The target is a Knr4/Smi1-like domain-containing protein from Listeria.

Target sequence: MTEIMDKVLNELKSKYKPDTPIELNVVDGVPCNAICEYKSASTRDDLQLLEHYLGRTIPNDYKMFLNSYNGASILATYEDGMVIKSEGLEIFDVENAIDNSKNLDLESNYIAVGIFLDDYWVVSDLDKNCICICEYGEMTELNIRFEQFVDKFMKTSRHAFWQD

Starting minibinder sequence: MTKEEEVKEGVQNFKGTNRRLTPKFIEKAKKMSLEEASKLLRAYQLPKLRRRLKGLGVDVNDPEVKKLIEEEFQEYIKEAIEAVKEEQAQ

Backbone model:
């Protein structure tokens, strides 16, 4: 299927276990602990609901992710027993992806797949099969697929690389 | 805890950790009417508020809660629009 998504999912399962905080390098010199959280795999009904809402099939890499995890919190700050979810990459479950896409009034060729730092809506352009970052109605196309976006977010330790 | 208290506490949590007057929003707001700026701010901030409350355990689909969220959000938006007016007057 897709080699990058297979690697991403294997790395999440083996390196980023949900019960094991990891230390991230931080620009300001203060160590930051991060933790991941994963929801259960999508059911067939979940995936059908999403594709019915969109009136089309979703990209294979995104489908692979949802088949493993129907939603996730990737590298959220873990401090004093608390998870600060806004500081990690949230990948929406199907229900939230639909709900957020409606609330953002997205055109039918888009689906909101996640959010980072409460400001960067991660949106899939289903026509171009690429990720956009949406900020107050302004789309910035990244010319990478969902699997590449997640892979790069993980490899750069949650750096907002689209701002480079 | 009452539904009203839950919503108010969650909105206070949201306001303490979420920035509504980002440079991106302010730049766009200078080029539009205050009514248009209000619609833009609502479109991008209300989903975030609902997500925060849902994450804090609030039943955001309860009709009474929806009303309370709307009431608190209107005050939040009013404050933001007043700040935009003050910046435009400078």
């Amino acid at each position: 299927m897709t080699e990058i998504m297979d690697k991403v999912l294997n790395e999440l399962k083996s390196k980023y276990k949900p019960d094991t905080p990891i230390e991230l390098n931080v620009v300001d010199g203060v160590p930051c602990n991060a933790i991941c959280e994963y929801k259960s795999a999508s059911t067939r009904d979940d995936l059908q609901l999403l594709e019915h809402y969109l009136g089309r099939t979703i990209p294979n890499d995104y489908k692979m992710f949802l088949n493993s995890y129907n939603g996730a919190s990737i590298l959220a700050t873990y401090e004093d027993g608390m998870v600060i979810k806004s500081e990690g990459l949230e990948i929406f479950d199907v229900e939230n992806a639909i709900d957020n896409s409606k609330n953002l009034d997205l055109e039918s060729n888009y689906i909101a797949v996640g959010i980072f730092l409460d400001d960067y809506w991660v949106v899939s352009d289903l026509d171009k099969n690429c990720i956009c970052i949406c900020e107050y109605g302004e789309m910035t196309e990244l010319n990478i697929r969902f699997e590449q976006f997640v892979d790069k977010f993980m490899k750069t330790s949650r750096h907002a690389f689209w701002q480079d | 805890m009452t539904k009203e208290e839950e919503v108010k506490e969650g909105v206070q949590n949201f306001k303490g950790t979420n920035r509504r007057l980002t440079p991106k929003f302010i730049e766009k707001a200078k080029k539009m009417s205050l009514e248009e700026a209000s619609k833009l701010l609502r479109a991008y901030q209300l989903p975030k508020l609902r997500r925060r409350l849902k994450g804090l355990g609030v039943d955001v689909n309860d009709p009474e809660v929806k009303k309370l969220i709307e009431e608190e959000f209107q005050e939040y938006i009013k404050e933001a629009i007043e700040a935009v007016k003050e910046e435009q007057a400078q």

All structures and binding effects described here were predicted by computation, not measured in a laboratory.

## Mutant 1: Arg20Val, Lys24Arg, Lys28Arg

In the starting binder, loop residue Arg20 grazed target Tyr136. On helix 2, Lys24 lay against target Glu135 and formed a salt bridge with Glu138, while Lys28 rested on Tyr136. The mutations probably left the binder binding less tightly. No reliable pose emerged to explain why.

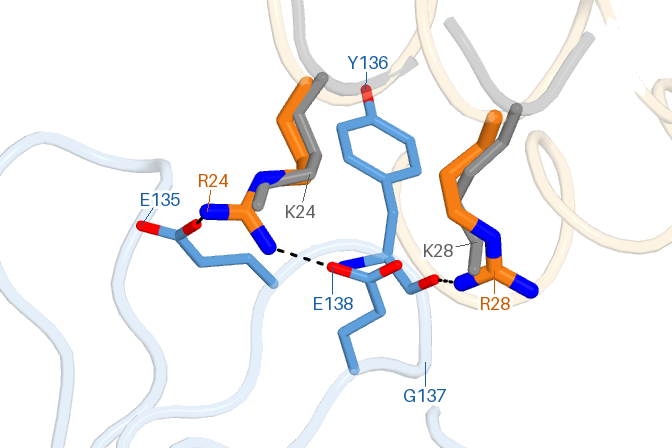
Lys24Arg and Lys28Arg near target Glu135, Tyr136 and Glu138, with old side chains gray, new ones orange and target residues blue. In every panel, a dashed line is a polar contact in that particular model; some don't hold up in repeat predictions, and the text doesn't count them.

## Mutant 2: Thr22Glu, Ala43Phe

The binder's loop residue Thr22 brushed target Asp119 and Tyr136, and Ala43 on helix 3 brushed target Asn103 and Leu104. The mutant showed reduced predicted binding. It could not be placed reliably, so charge repulsion from Asp119 and crowding by phenylalanine remained guesses.

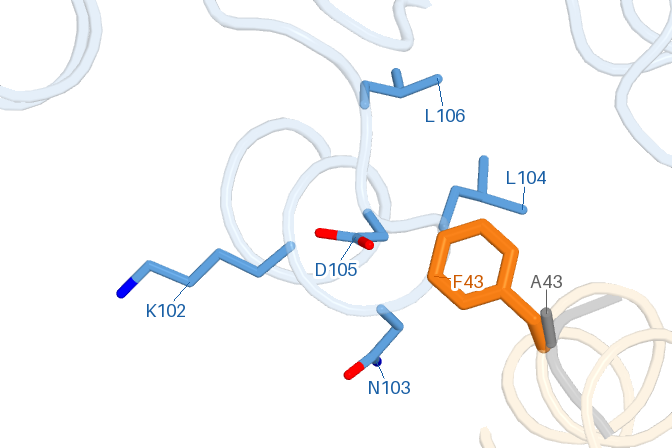
Ala43Phe, overlaid on the parent's pose, near target Asn103 and Leu104.

## Mutant 3: Phe25Ile, Tyr44Asn, Arg51Glu

Binder Phe25 touched target Tyr136. On helix 3, Tyr44 contacted target Leu104, Trp121, Cys134 and Tyr136 and hydrogen-bonded to the Gly137 backbone. Arg51 paired with target Glu90 and Asp118 and lay against Phe92 and Ile115. With these mutations, the complex was predicted to be less stable. Its geometry was uncertain, but losing aromatic rings and putting an acid among acids could both have hurt.

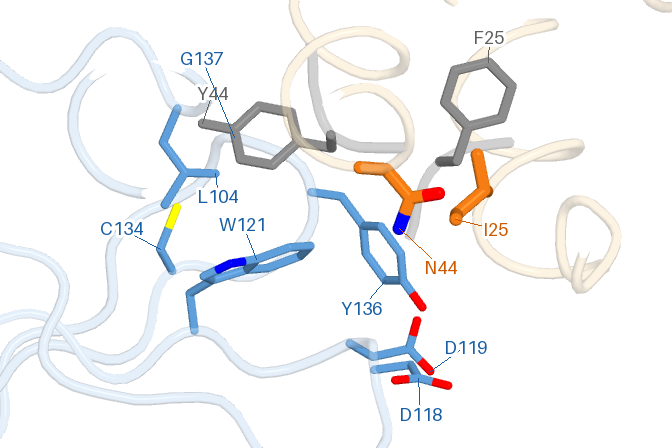
Tyr44Asn and Phe25Ile near target Leu104, Trp121 and Tyr136.

## Mutant 4: Arg20Val, Lys24Arg

These mutations again replaced binder Arg20, near target Tyr136, and Lys24, the partner of target Glu138. The binder was expected to attach less firmly and had no dependable pose. The loss in mutant 1 therefore did not require Lys28Arg.

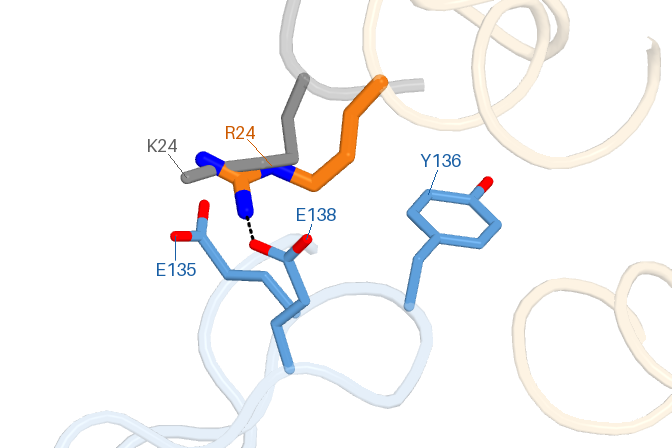
Lys24Arg beside target Glu135, Tyr136 and Glu138.

## Mutant 5: Asn18His, Tyr44Pro, Lys48Tyr

Binder Asn18, on helix 1, skimmed target Asp118, and Tyr44 contacted the patch around Trp121 and Tyr136. Lys48, on helix 3, touched target Asp118 and Trp121 and paired with Asp119. Compared with the parent, this was the weaker predicted binder. No clear pose emerged, though proline, lacking a backbone NH, may have disrupted helix 3.

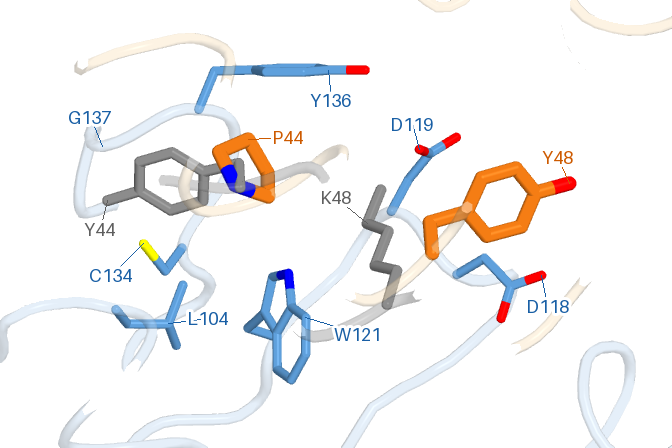
Tyr44Pro and Lys48Tyr near target Asp118, Asp119, Trp121 and Tyr136.

## Mutant 6: Thr22Asn, Tyr44Gln

The parent was still the starting binder, with Thr22 just reaching target Asp119 and Tyr136, and Tyr44 spanning Leu104, Trp121 and Tyr136. In the prediction, these mutations appeared to boost binding, and the mutant became the parent.

Asn22 settled against target Tyr136. Gln44 also touched that residue and hydrogen-bonded to target Trp121 and the backbones of Asp119 and Tyr136. An amide both donates and accepts hydrogen bonds, which may have suited these backbone groups, although neither mutation was tested alone.

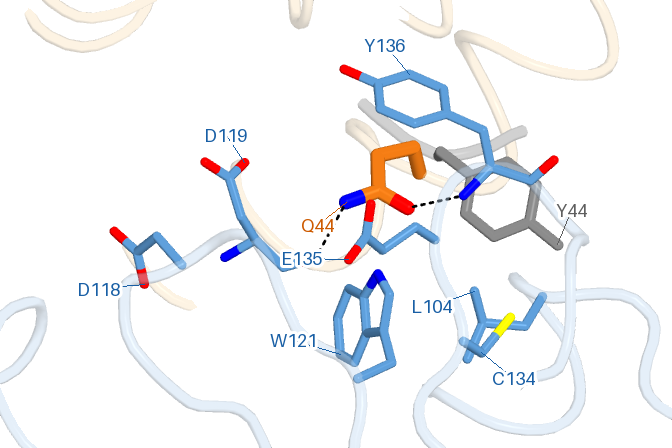
Tyr44Gln among target Asp119, Trp121 and Tyr136.

## Mutant 7: Ala43Val, Gln44Leu, Arg51Thr

Binder Ala43 lay near target Leu104, Gln44 bonded to the target's backbone, and Arg51 paired with target Glu90 and Asp118. The mutant was predicted to bind far less tightly. No trustworthy pose emerged, but leucine's inability to make side-chain hydrogen bonds was one plausible cause.

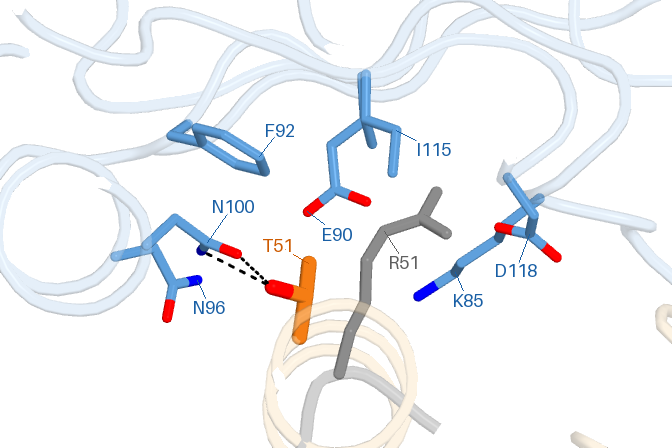
Arg51Thr near target Glu90, Phe92 and Asp118.

## Mutant 8: Leu40Phe

Leu40, on binder helix 3, made only glancing contact with target Tyr136. The mutant showed greatly improved predicted binding and became the parent. Phe40 pressed against Tyr136, as did binder Ala43, while Arg50 and Arg51 gained contacts with target Asn103 and Trp121, respectively. The larger aromatic side chain probably filled space beside the tyrosine.

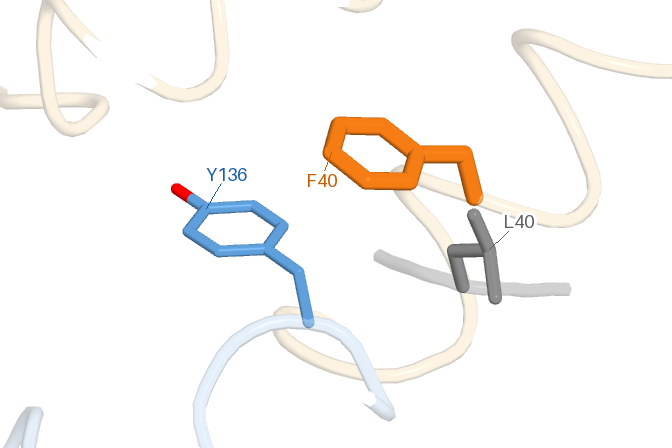
Leu40Phe beside target Tyr136.

## Mutant 9: Lys48Ala

Binder Lys48 formed a salt bridge with target Asp119. With alanine there, the modelled complex was much less stable. Ala48 touched target Asp118, but the binder shifted, and helix 3 lost contacts with target Tyr136, Leu104 and Asn103. In this parent, the salt bridge may have held the helix in position.

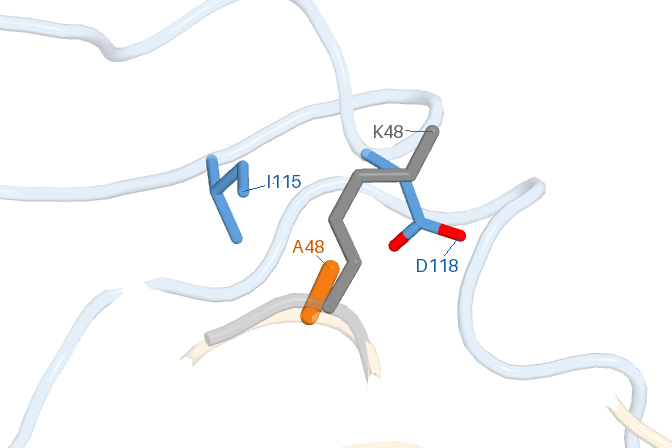
Lys48Ala near target Ile115 and Asp118, with the parent overlaid on the mutant's pose.

## Mutant 10: Phe40Glu, Arg50Lys

Binder Phe40 rested on target Tyr136, and Arg50 on target Asn103. Carrying both mutations, the binder was expected to attach much less firmly. Each new residue scarcely reached its partner. Exchanging a ring for a charge beside Tyr136 probably hurt, though Arg50Lys may have contributed.

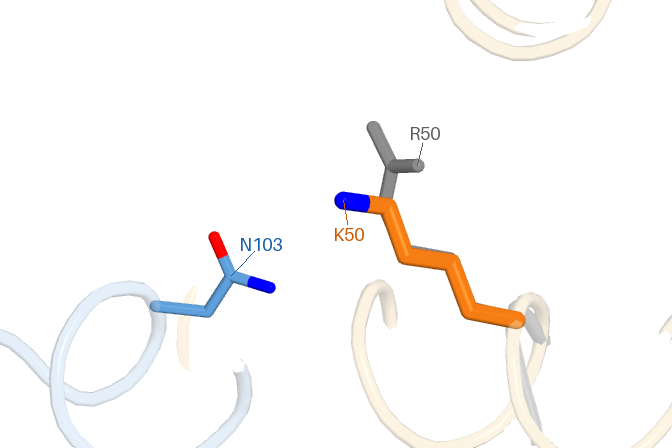
Arg50Lys near target Asn103, with the parent overlaid on the mutant's pose.

## Mutant 11: Gln45Met, Lys54Arg

On binder helix 3, Gln45 grazed target Tyr136, while Lys54 paired with target Glu95 and Asp99 and hydrogen-bonded to Asn96. This was a far weaker predicted binder than its parent. Charge was preserved, and without a reliable pose the loss went unexplained.

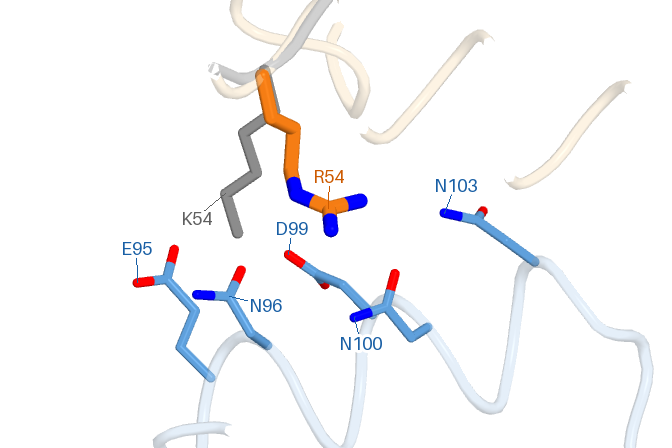
Lys54Arg, overlaid on the parent's pose, near target Glu95, Asn96 and Asp99.

## Mutant 12: Asn22Asp, Gln44Asn

Binder Asn22 touched target Tyr136, and Gln44 bonded to the backbones of target Asp119 and Tyr136. The mutations appeared to compromise predicted binding severely, leaving no dependable pose. Asparagine may have been too short for those bonds, and aspartate may have been repelled by nearby target acids.

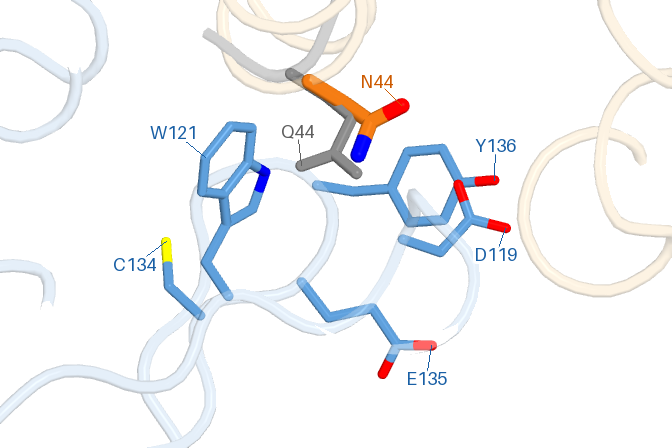
Gln44Asn near target Asp119, Trp121 and Tyr136.

## Mutant 13: Phe40Leu, Lys48Ala, Arg51Val

Binder Phe40 lay against target Tyr136, Lys48 paired with target Asp119, and Arg51 paired with Glu90 and Asp118 while touching Trp121. Together, the mutations were predicted to tighten binding, and all were carried forward.

Leu40 kept contact with target Tyr136, Ala48 nestled against Asp118 and Trp121, and Val51 met Phe92 and Trp121. On binder helix 1, Phe14 gained contact with target Asp118, and Thr17 with Leu117 and Asp118. Small nonpolar side chains may have allowed a closer fit that outweighed the lost salt bridges. Lys48Ala alone had been very costly, and Phe40Leu reversed a large gain, so these positions seemed to depend on one another.

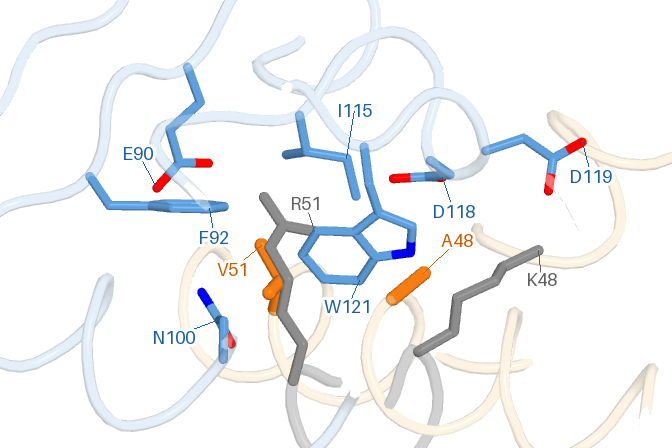
Arg51Val and Lys48Ala near target Phe92, Asp118 and Trp121.

## Mutant 14: Ala48Ile

Binder Ala48 sat against target Asp118 and Trp121. The isoleucine mutant showed reduced predicted binding. Ile48 kept those contacts and added target Ile115, but binder Phe14 and Thr17 lost their packing. The extra bulk may have held helix 1 away.

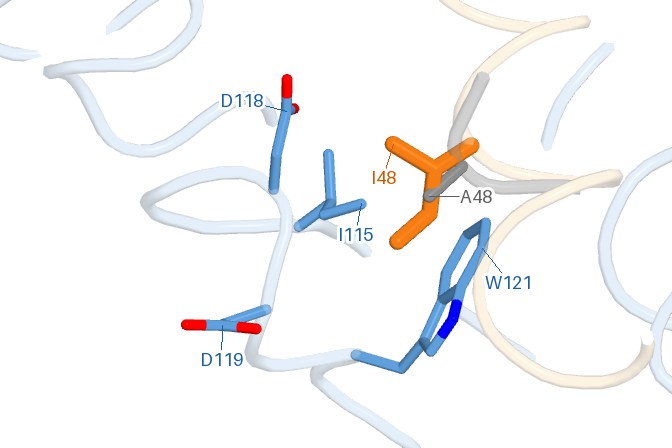
Ala48Ile among target Ile115, Asp118 and Trp121.

## Mutant 15: Ala48Asp

The same binder alanine, beside target Asp118 and Trp121, became aspartate. The complex was computed to be far less stable. Asp48 touched target Ile115 and Asp118, and the helix 1 packing was again lost. Repulsion from Asp118 probably explained why aspartate cost more than isoleucine.

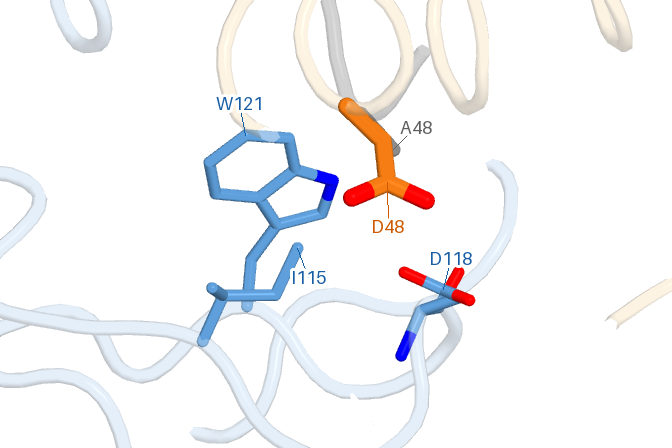
Ala48Asp among target Ile115, Asp118 and Trp121.

## Mutant 16: Lys28Leu, Leu40Glu, Arg50Lys

Binder Lys28 bonded to the backbone of target Tyr136 and touched Glu138, Leu40 rested on Tyr136, and Arg50 brushed Asn103. The mutant was expected to attach less firmly. Leu28 and Glu40 hardly reached target Tyr136, while Lys50 stayed peripheral, suggesting that a looser hold on the tyrosine was responsible.

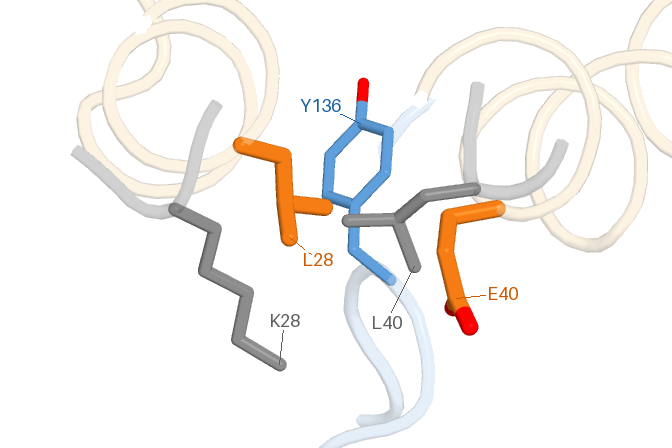
Lys28Leu and Leu40Glu near target Tyr136, with the parent overlaid on the mutant's pose.

## Mutant 17: Lys24His

Binder Lys24 formed a salt bridge with target Glu135 and a hydrogen bond with Thr140. The mutation appeared neutral in the prediction, and the parent was kept. His24 still touched target Glu135 and hydrogen-bonded to Glu138, perhaps making up for the lost bonds.

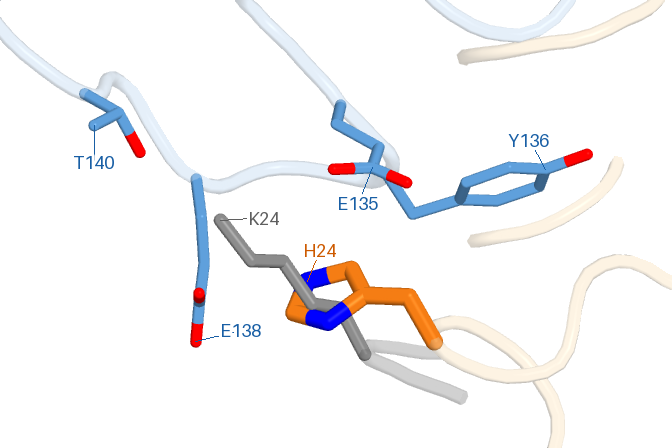
Lys24His near target Glu135, Glu138 and Thr140.

## What the predictions favored

Mutant 13 was the best design overall and was predicted to bind far better than the start. It differed from the start by Thr22Asn, Tyr44Gln, Lys48Ala and Arg51Val.

Final sequence: MTKEEEVKEGVQNFKGTNRRLNPKFIEKAKKMSLEEASKLLRAQQLPALRVRLKGLGVDVNDPEVKKLIEEEFQEYIKEAIEAVKEEQAQ

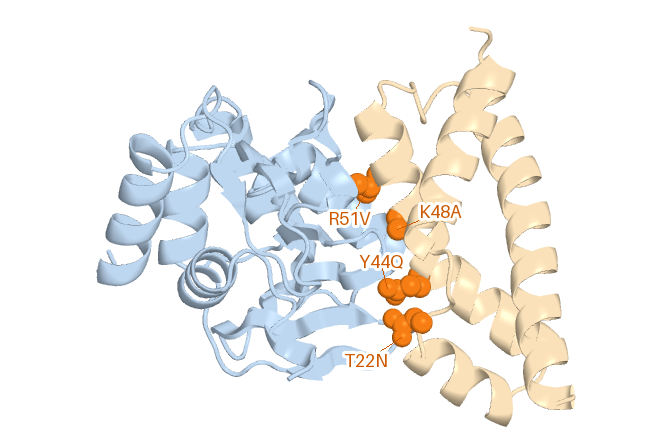
The final complex, with the target pale blue, the binder pale orange and side chains that differ from the start as orange spheres.

The predictions favored surrounding target Tyr136 with binder Asn22, Phe25, Leu41, Gln45 and a hydrophobic residue at position 40. Phenylalanine was much better there in a direct comparison, although the best design had leucine. At binder position 44, they favored glutamine, long enough to hydrogen-bond to the target's backbone.

Binder positions 48 and 51 did best as a small nonpolar pair against target Trp121 and Phe92, with helix 1 reaching Leu117 and Asp118. At the edges, binder Lys24, Arg52 and Lys54 met target acids, and histidine also served at position 24.

The predictions argued against bulk or negative charge at binder position 48, and against removing its lysine alone while Phe40 and Arg51 remained. Less certainly, because these changes came with others, they disfavored acids at binder positions 22, 40 and 51, and proline, leucine or asparagine at 44.